Substitutions in a nanobody against a DUF4261 domain-containing protein from Paenibacillus

Target, DUF4261 domain-containing protein: MGQELVNQIDTTYSVELLFEEVPIVDVDKIAKDLFRNFGINIVLNNDDNEVVIITFTDYQVEIQEGVILNVQYIFNRSYSQVDNKRIAPALQQTWDFEKANETVCRAKYSCLLSDVFASQLDYRSRVELFNIVLLTILKNTNCIAVNWKSSQKISDPESFISRFENGEYLNGALNVRMFKLEQTNDEMIMDTVGLSGLGLPDIQCRFNNITSSEIASLLYGYGNYIFENGDIFEDGDSLDGTGEIQKWICKREMSLLNPKRVVLNIKPQK
Starting nanobody, with residues numbered sequentially along each chain: EVQLVESGGGVVQPGGSLRLSCVASRIPSKLGYIAWYRQTPGNQRDWLATILFFGIANYADSVKGRFTVSRDNAKNTVYLQMNSLRPEDTALYYCRDSVPDYWGQGTLVTVSS

Co-folded model of the target and the binder:
């Protein structure tokens, strides 16, 4: 059962935008910037003061034969108080935002951004559109942190923008987590998070006596490779290493960690 | 110091075709989100087409059906294929990468009867 399962595509993809002050969001300027910078046409439904529905007229999906819908995004402007319990796991696994704890402590308000009807898009286009919309929002607001629900990480808006502009399309959508295994001496487990909701396998490695930096390099490298090329690895395939271990063997398994999902488990090739 | 470089402009008769190219001047810079514009003397630049990194394209009504934008990521190049050219297509053609915001210097297209 678990060996032949593929991951289910998440029906919604969402982030929580964190603010120190009450957010002010100019949706008309966001629409203008989306067209000016990316040629993306939208129709706004802004009748509700709390929720903006953004319809992308150039992005169509067929949900069943003959039924075609436009992709939509929902931006919830009805901000809520920040819930530290909800954010803590992502903070613990955030490695590329040095001041994440300090910044999140200053956050008082959150807004939710979600896609709708986007799960039938090609997963690369889905992530691209989400990054473009998020980038445009971040450039037009005073957001101080982004909580990625799918990858369980916190992003610095300034770093996200800079890295996106340098071609790093997974700098928020993909995370690598690191855990010590309890009741084992020095055994570690690291995995990716963010690919399973796109219908791709994440990658998992249980190890000792290997540096975490070598494993991180391997997991980010092959996580990006899977995103670019799809779910192409089969059981027993050999992967080139990025450090002292030159070859790795993969096997499709259920994850050892939550969330339970199909992963590619990798081990050094003897 | 990254610059975009357009090429492929020239003189062509009405009904003819040209293919323009847009490349980044410095490797390893990757082309991001490329739009094509054109400009005639005394006028603002007119948007023609945009292509996203994963290949979704959008076009102005004035060129839809005659112009096609495409990209070859292996060559780090974006193309504008212009067919059924008309004298009113005579202009200086620019590519723009909106993330980050860079412009090329332009390539001249002349359609003369």
């Amino acid at each position: 059962m678990g060996q032949e399962l593929v991951n289910q595509i998440d029906t919604t993809y969402s982030v929580e935008l964190l603010f120190e002050e009450v957010p002010i969001v100019d949706v008309d300027k966001i629409a203008k910037d989306l067209f000016r910078n990316f040629g993306i046409n939208i129709v706004l439904n802004n009748d509700d003061n709390e929720v903006v529905i953004i319809t992308f007229t150039d992005y169509q999906v067929e949900i069943q034969e003959g039924v075609i819908l436009n992709v939509q995004y929902i931006f919830n402007r009805s901000y809520s108080q920040v819930d530290n319990k909800r954010i803590a796991p992502a903070l613990q696994q955030t490695w590329d935002f040095e001041k994440a704890n300090e910044t999140v402590c200053r956050a008082k308000y959150s807004c939710l951004l979600s896609d709708v009807f986007a799960s039938q898009l090609d997963y690369r286009s889905r992530v691209e559109l989400f990054n473009i919309v998020l980038l445009t929002i971040l450039k037009n607001t005073n957001c101080i942190a982004v909580n990625w629900k799918s990858s369980q990480k916190i992003s610095d808006p300034e770093s996200f923008i800079s890295r996106f502009e340098n071609g790093e399309y997974l700098n928020g959508a993909l995370n690598v987590r690191m855990f010590k295994l309890e009741q084992t001496n020095d055994e570690m487990i690291m995995d990716t998070v963010g690919l399973s909701g796109l219908g791709l396998p994440d990658i998992q490695c249980r190890f000792n006596n290997i540096t975490s930096s070598e494993i991180a390099s391997l997991l980010y490298g092959y996580g990006n490779y899977i995103f670019e090329n799809g779910d192409i690895f089969e059981d027993g395939d050999s992967l080139d290493g990025t450090g002292e271990i030159q070859k790795w063997i993969c096997k499709r398994e259920m994850s050892l960690l939550n969330p339970k999902r199909v992963v590619l488990n990798i081990k050094p090739q003897k | 110091e990254v610059q975009l470089v357009e090429s492929g402009g020239g003189v062509v008769q009405p009904g003819g075709s040209l293919r323009l190219s847009c490349v980044a001047s410095r490797i390893p810079s990757k082309l991001g989100y490329i739009a094509w514009y054109r400009q005639t003397p005394g006028n603002q630049r007119d948007w023609l087409a945009t292509i996203l990194f994963f290949g979704i394209a959008n076009y102005a009504d004035s060129v839809k059906g005659r112009f096609t934008v495409s990209r070859d990521n292996a060559k780090n190049t974006v193309y504008l294929q212009m067919n059924s050219l008309r004298p009113e297509d005579t202009a200086l053609y620019y590519c723009r990468d909106s993330v980050p915001d860079y412009w090329g210097q332009g390539t001249l297209v002349t359609v003369s009867s």

All structures and outcomes described here are computed predictions; no binding has been measured in the laboratory.

The first mutant, G32V + S98H, changes one residue in CDR1 and one in CDR3 of the starting nanobody, which serves as the template. It is much less likely to bind, by the model. In the template, the S98 side chain hydrogen-bonds to the backbone of target N37 and rests against that residue, while G32 only just reaches target Y169. The mutant has no reliably predicted placement, so its new contacts cannot be read. Both new side chains are larger than the old ones, and crowding may contribute.

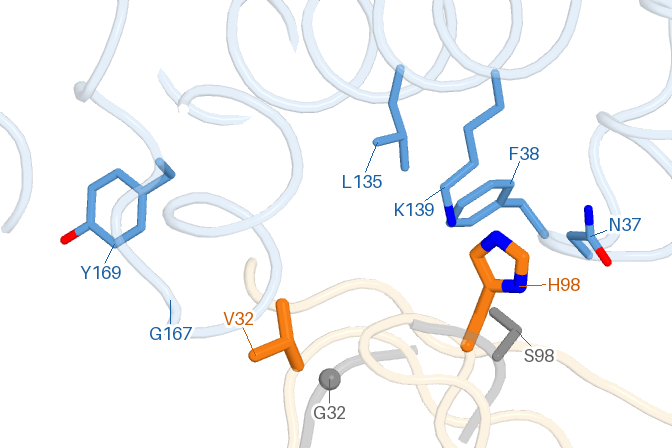
Close-up of S98H and G32V, with the old side chains in gray, the new ones in orange and target residues N37, F38, L135, K139, G167 and Y169 in blue. The close-ups each come from a single predicted structure, whose polar contacts are dashed; a bond that most other predictions lack is treated as absent in the text.

The mutant I56L + N58S carries two substitutions in CDR2. It is predicted to be helpful, and it becomes the template. I56 touches only target Y59, whereas L56 also reaches S125 and L129 on a target helix. S58 keeps the side-chain hydrogen bond to the backbone of target G39 that N58 makes, and adds contact with target D58. The unchanged F54 gains a backbone hydrogen bond to target S125, while L52 loses its contacts with target F38 and E128. The wider nonpolar contact of L56 probably helps, though the two substitutions are not separated.

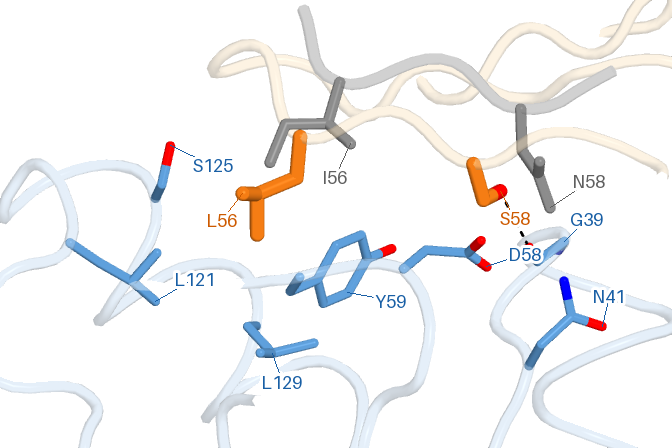
Close-up of I56L and N58S, with target residues G39, N41, D58, Y59, L121, S125 and L129.

Y33F + F54L pairs a CDR1 substitution with one in CDR2. This mutant is expected to be a far weaker binder, and the template stands. There, Y33 lies against target F38, E128, I132 and F164. F54 covers target R124, E128, Y169 and F227, and its backbone hydrogen-bonds to S125 and E128. No trustworthy arrangement is predicted for the mutant. Leucine lacks the aromatic ring that F54 offers this partly aromatic surface, a plausible reason for the loss, but Y33F may share in it.

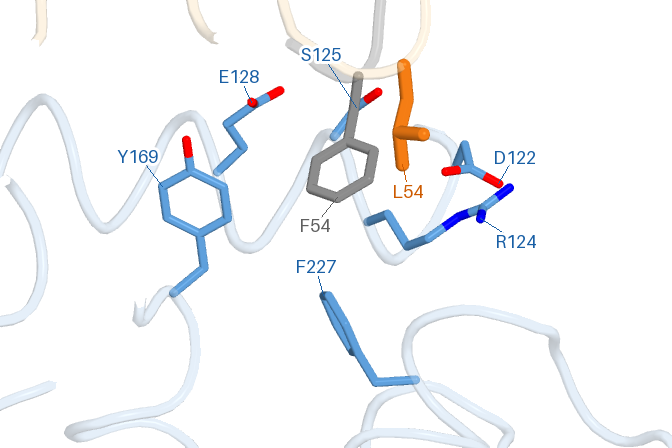
Close-up of F54L, with target residues D122, R124, S125, E128, Y169 and F227.

The next mutant combines F53A + S58G in CDR2 with V99L + P100N in CDR3. It is less likely to bind, by the model, and is not carried forward. A53 keeps the backbone hydrogen bond to target E128 but loses the contact of F53 with target Y169. G58 loses the hydrogen bond to the backbone of target G39 and comes only loosely near D58. L99 touches target F38, just as V99 does, and position 100 has no lasting target contact either way. The smaller residues at 53 and 58 leave less to hold the target, which may account for the drop.

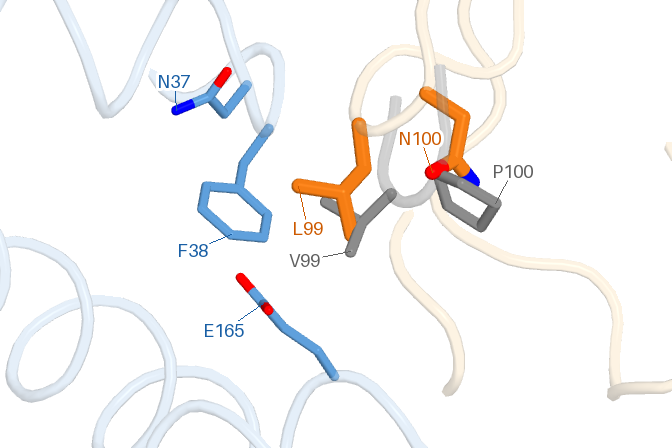
Close-up of V99L and P100N, with target residues N37, F38 and E165.

T50V + F54H makes two substitutions in CDR2. The mutant is predicted to be harmful, though not among the most severe cases, and the template is kept. V50 still touches target F38 but no longer G39. H54 retains both backbone hydrogen bonds and its contacts with target R124 and E128, yet loses Y169 and F227. Y33 gains a hydrogen bond to target E128, while the unchanged L56 loses S125 and L129. Histidine is smaller and more polar than phenylalanine, which may suit the aromatic part of this surface less well.

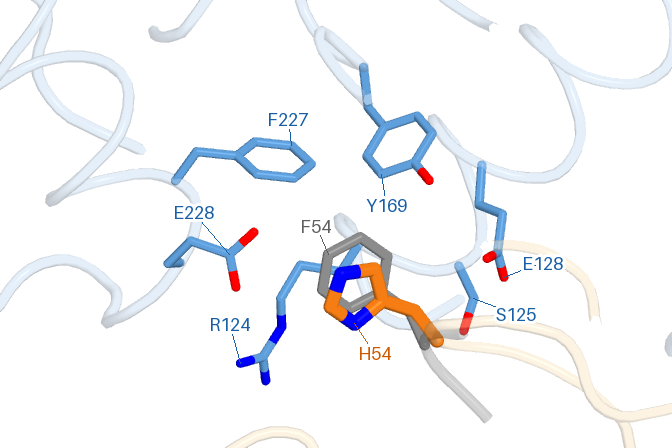
Close-up of F54H, with target residues R124, S125, E128, Y169, F227 and E228.

Y33W in CDR1 is joined with T50G + F54Q + L56T in CDR2. The resulting mutant is much less likely to bind, by the model, so the template remains. The residues replaced include T50, which rests on target F38 and G39, and L56, which covers Y59, S125 and L129; Y33 and F54 supply the broader contacts already described. The model gives no dependable pose with the new residues. Three of the four substitutions remove nonpolar bulk or an aromatic ring, a likely handicap, but the effect of Y33W cannot be isolated.

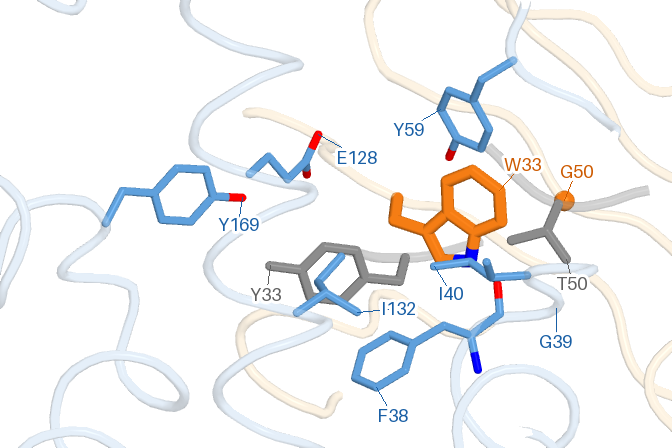
Close-up of Y33W and T50G, with target residues F38, G39, I40, Y59, E128, I132 and Y169.

F54L + V99I, one substitution in CDR2 and one in CDR3, is expected to be a far weaker binder. The template therefore keeps F54, with its contacts to target R124, E128, Y169 and F227, and V99, which touches target F38. Where the mutant would sit is left uncertain by the model. V99I is a modest change between nonpolar residues, so the missing ring at position 54 is the likelier cause, without being proven.

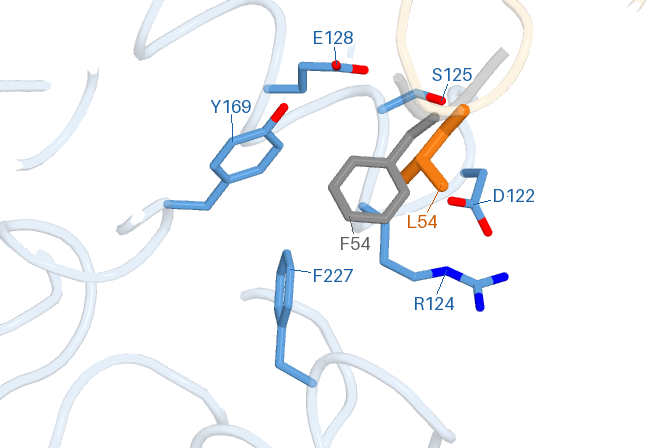
Close-up of F54L, with target residues D122, R124, S125, E128, Y169 and F227.

In T50I + L56V, both substitutions are in CDR2 and both new residues are branched and nonpolar. The mutant is predicted to be strongly harmful, and it is set aside. I50 keeps target F38 but loses G39, and V56 retains only Y59, giving up S125 and L129. The F54 backbone also loses its hydrogen bond to S125. New contacts appear elsewhere, from L52 to target E128, V99 to F164 and P100 to E165, but they do not rescue the prediction. Valine is shorter than leucine, which may explain the lost reach at position 56.

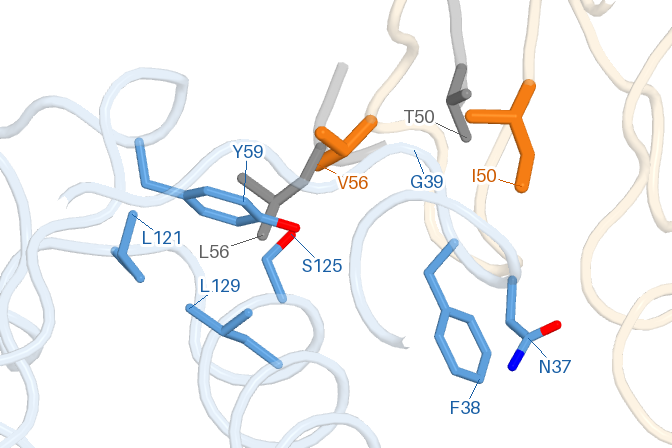
Close-up of L56V and T50I, with target residues N37, F38, G39, Y59, L121, S125 and L129.

Four neighboring CDR2 residues change in F54N + G55R + L56M + A57N. By the model, this mutant is far less likely to bind, and the template is unchanged. In it, F54 and L56 supply the main contacts of this stretch, G55 lies loosely near target S125 and E128, and A57 loosely near D58 and Y59. The mutant's pose is too uncertain to interpret. Replacing the F54 ring with a small polar side chain probably hurts, but the other three substitutions may matter too.

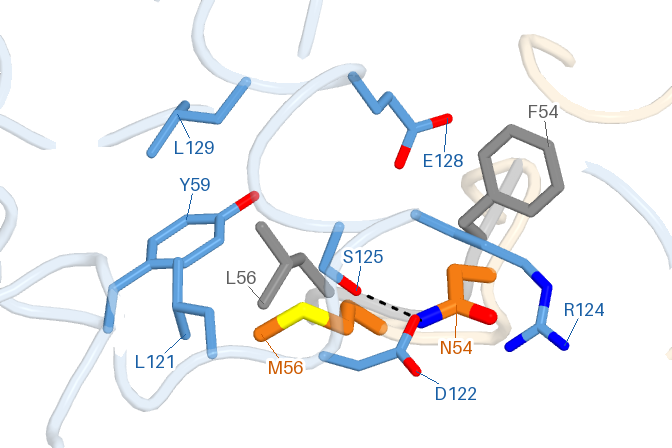
Close-up of F54N and L56M, with target residues Y59, L121, D122, R124, S125, E128 and L129.

The mutant L52T + F53A + A57G + S98G spans CDR2 and CDR3. It is expected to be a much weaker binder and goes no further. L52 touches target I132, F53 touches Y169, and S98 hydrogen-bonds through its side chain to the backbone of N37. No firm pose is predicted for the replacements. Glycine has no side chain with which to make the S98 hydrogen bond, and nonpolar surface is lost at 52 and 53; any of these may contribute.

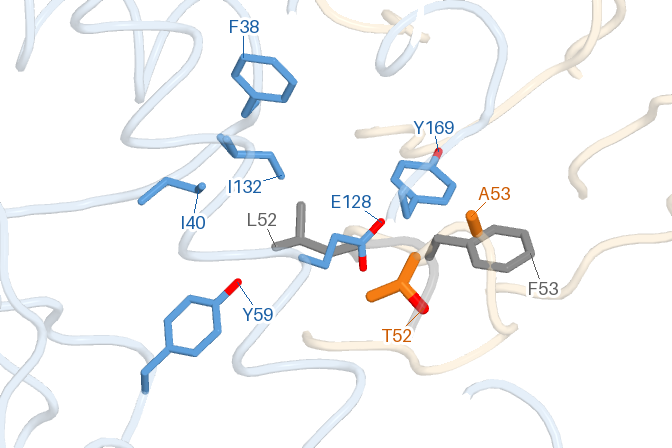
Close-up of L52T and F53A, with target residues F38, I40, Y59, E128, I132 and Y169.

F54P + A57K in CDR2 is combined with R96Y + S98G in CDR3. The mutant is predicted to be severely harmful, leaving the template in place. The R96 side chain there hydrogen-bonds to the backbone of target R36, next to the S98 bond to N37. The mutant has no well-defined predicted position. Proline cannot donate a backbone hydrogen bond and lacks an aromatic ring, so F54P is a plausible contributor among the four.

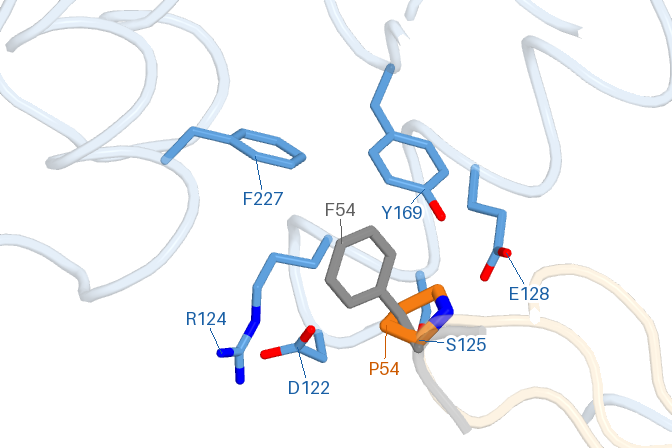
Close-up of F54P, with the mutant laid onto the earlier design's pose and target residues D122, R124, S125, E128, Y169 and F227.

F53R + F54Y + A57T in CDR2 and V99L in CDR3 form the next mutant. It is more likely to bind, by the model, and all four substitutions enter the template. R53 preserves the backbone hydrogen bond to target E128 and the contact with Y169. Y54 keeps both backbone hydrogen bonds, adds one to target E228, and touches S125 and E228 while giving up Y169. L99 extends from target F38 to F164 and E165; T57 stays at the margin, as A57 does. Tyrosine keeps an aromatic ring and adds a hydroxyl, which may favor this mixed surface, though the gain belongs to the set.

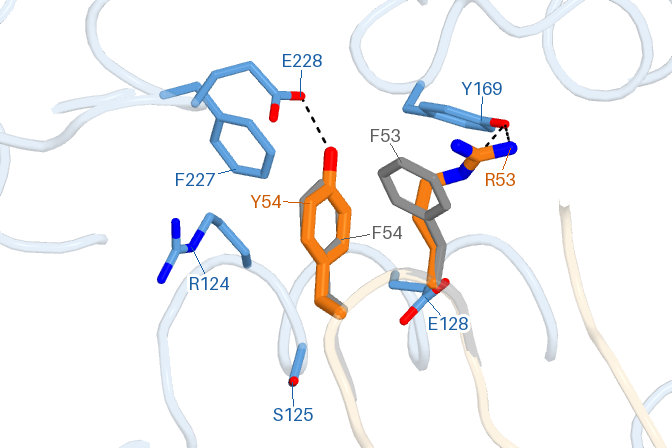
Close-up of F54Y and F53R, with target residues R124, S125, E128, Y169, F227 and E228.

L56S + L99F changes CDR2 and CDR3 together. This mutant is expected to be a weaker binder, and the template retains both leucines. S56 touches only target Y59, losing S125 and L129. F99 keeps F38 and E165 but exchanges F164 for L135. Y33 gains contact with target Y169, while Y54 loses its backbone hydrogen bond to S125. Serine is small and polar, which may be a poor replacement for leucine at position 56; the part played by L99F is unresolved.

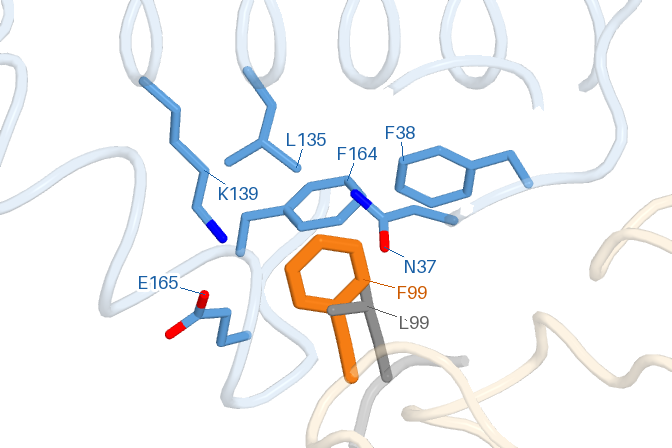
Close-up of L99F, with target residues N37, F38, L135, K139, F164 and E165.

Y33D + L52I places an acid in CDR1 and a branched residue in CDR2. The mutant is much less likely to bind, by the model, and is not adopted. D33 retains only target F38 of the four contacts of Y33, and its negative charge lies close to that of target E128. I52 still touches I132 and gains E128, but the backbones of R53 and Y54 both lose their hydrogen bonds to E128. Repulsion between the two acids is a likely reason.

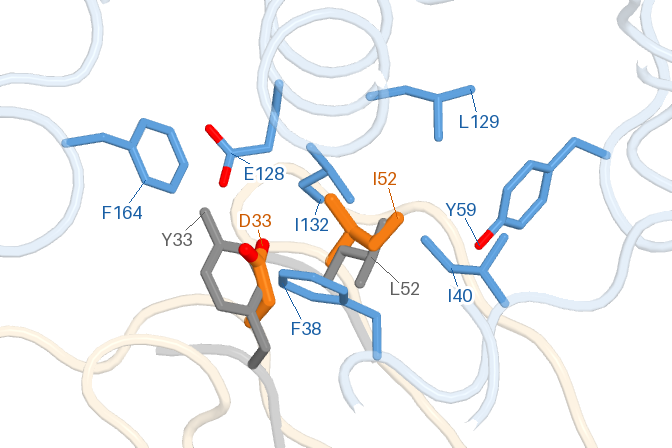
Close-up of Y33D and L52I, with target residues F38, I40, Y59, E128, L129, I132 and F164.

S29Y + Y33V alters two CDR1 positions. The mutant is predicted to be helpful and replaces the template. Y29 makes no lasting target contact, like S29, and V33 touches only target F38, losing E128, I132 and F164. Elsewhere, the T50 side chain gains a hydrogen bond to the backbone of F38, Y54 regains Y169, and R96 gains a hydrogen bond to N37. These gains may offset the losses at 33, but the contacts do not fully explain the improvement or divide it between the substitutions.

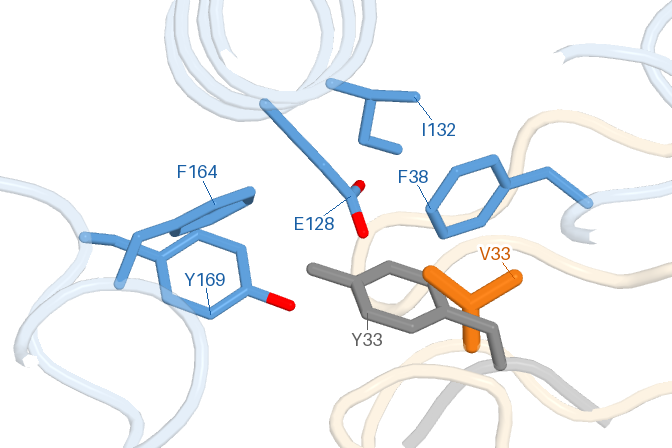
Close-up of Y33V, with target residues F38, E128, I132, F164 and Y169.

S58R in CDR2 and R96K in CDR3 both introduce long, positively charged side chains. Their mutant is expected to be a far weaker binder, so S58 and R96 stay. R58 keeps the hydrogen bond to the backbone of target G39, adds contact with N41 and forms a salt bridge with D58. K96, however, only skirts R36 and N37, without either hydrogen bond of R96. Since lysine keeps the positive charge, the lost hydrogen bonds are the likelier problem.

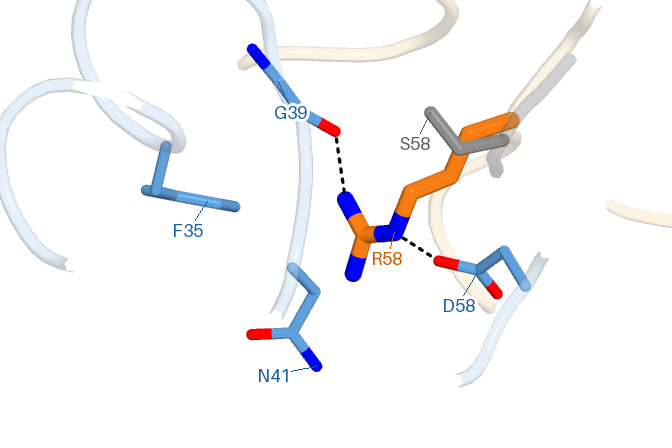
Close-up of S58R, with target residues F35, G39, N41 and D58.

L56A in CDR2 is tested with R96P in CDR3. This mutant is predicted to be strongly harmful, and the template is again retained. A56 keeps target Y59 but loses S125, and the neighboring Y54 loses S125 as well. P96 has no lasting contact, so the hydrogen bonds of R96 to the backbone of R36 and to N37 disappear. Both replacements are smaller and cannot restore what is lost, a reasonable explanation for the pair.

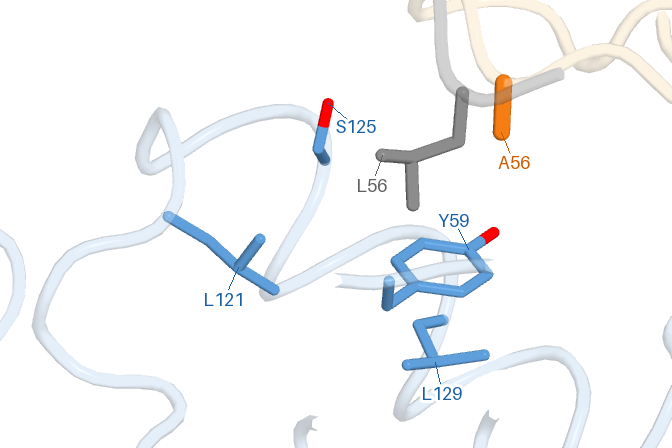
Close-up of L56A, with target residues Y59, L121, S125 and L129.

The best design overall is therefore the S29Y + Y33V mutant, which also carries F53R, F54Y, I56L, A57T, N58S and V99L. It is expected to be a far stronger binder than the starting nanobody, and its interface is predicted with confidence.

Final design: EVQLVESGGGVVQPGGSLRLSCVASRIPYKLGVIAWYRQTPGNQRDWLATILRYGLTSYADSVKGRFTVSRDNAKNTVYLQMNSLRPEDTALYYCRDSLPDYWGQGTLVTVSS

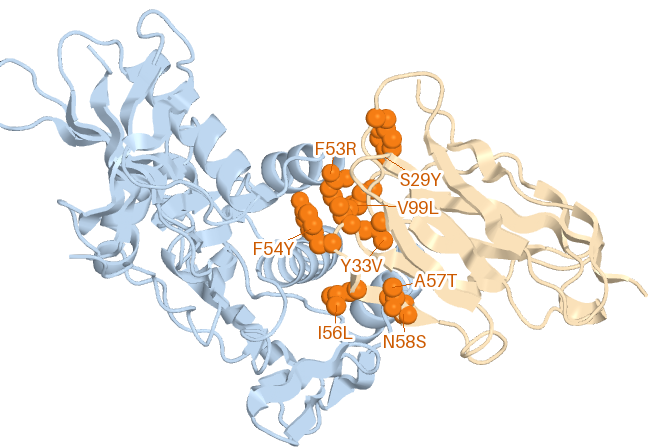
The whole final complex, with the target in pale blue, the binder in pale orange and the side chains that differ from the start as orange spheres.

Taken together, the predictions favor a binder that covers the target's helical surface with CDR2 and anchors its edge with CDR3. Position 54 gives the most consistent lesson: it favors a large aromatic side chain, with tyrosine in the best design, while leucine, histidine, glutamine, asparagine and proline all appear in weaker mutants. Position 56 favors leucine, which reaches beyond target Y59; shorter or polar replacements, and methionine, fare worse in combination. Position 53 accepts phenylalanine or arginine, both of which touch target Y169, whereas alanine appears only in weaker mutants.

At position 50, threonine is the safest choice, and at 58 a small polar serine works well; arginine at 58 remains unresolved because it is tested only with R96K. In CDR3, the predictions favor keeping R96 and S98 for their hydrogen bonds to the target's R36–N37 stretch, and a leucine at 99 against F38, F164 and E165. Position 33 tolerates valine, but an acid near target E128 is best avoided. L52 is also best kept, though its replacements are never tested alone. Most of these lessons come from combined substitutions, so they are guides to what the model prefers, not proof of each residue's effect.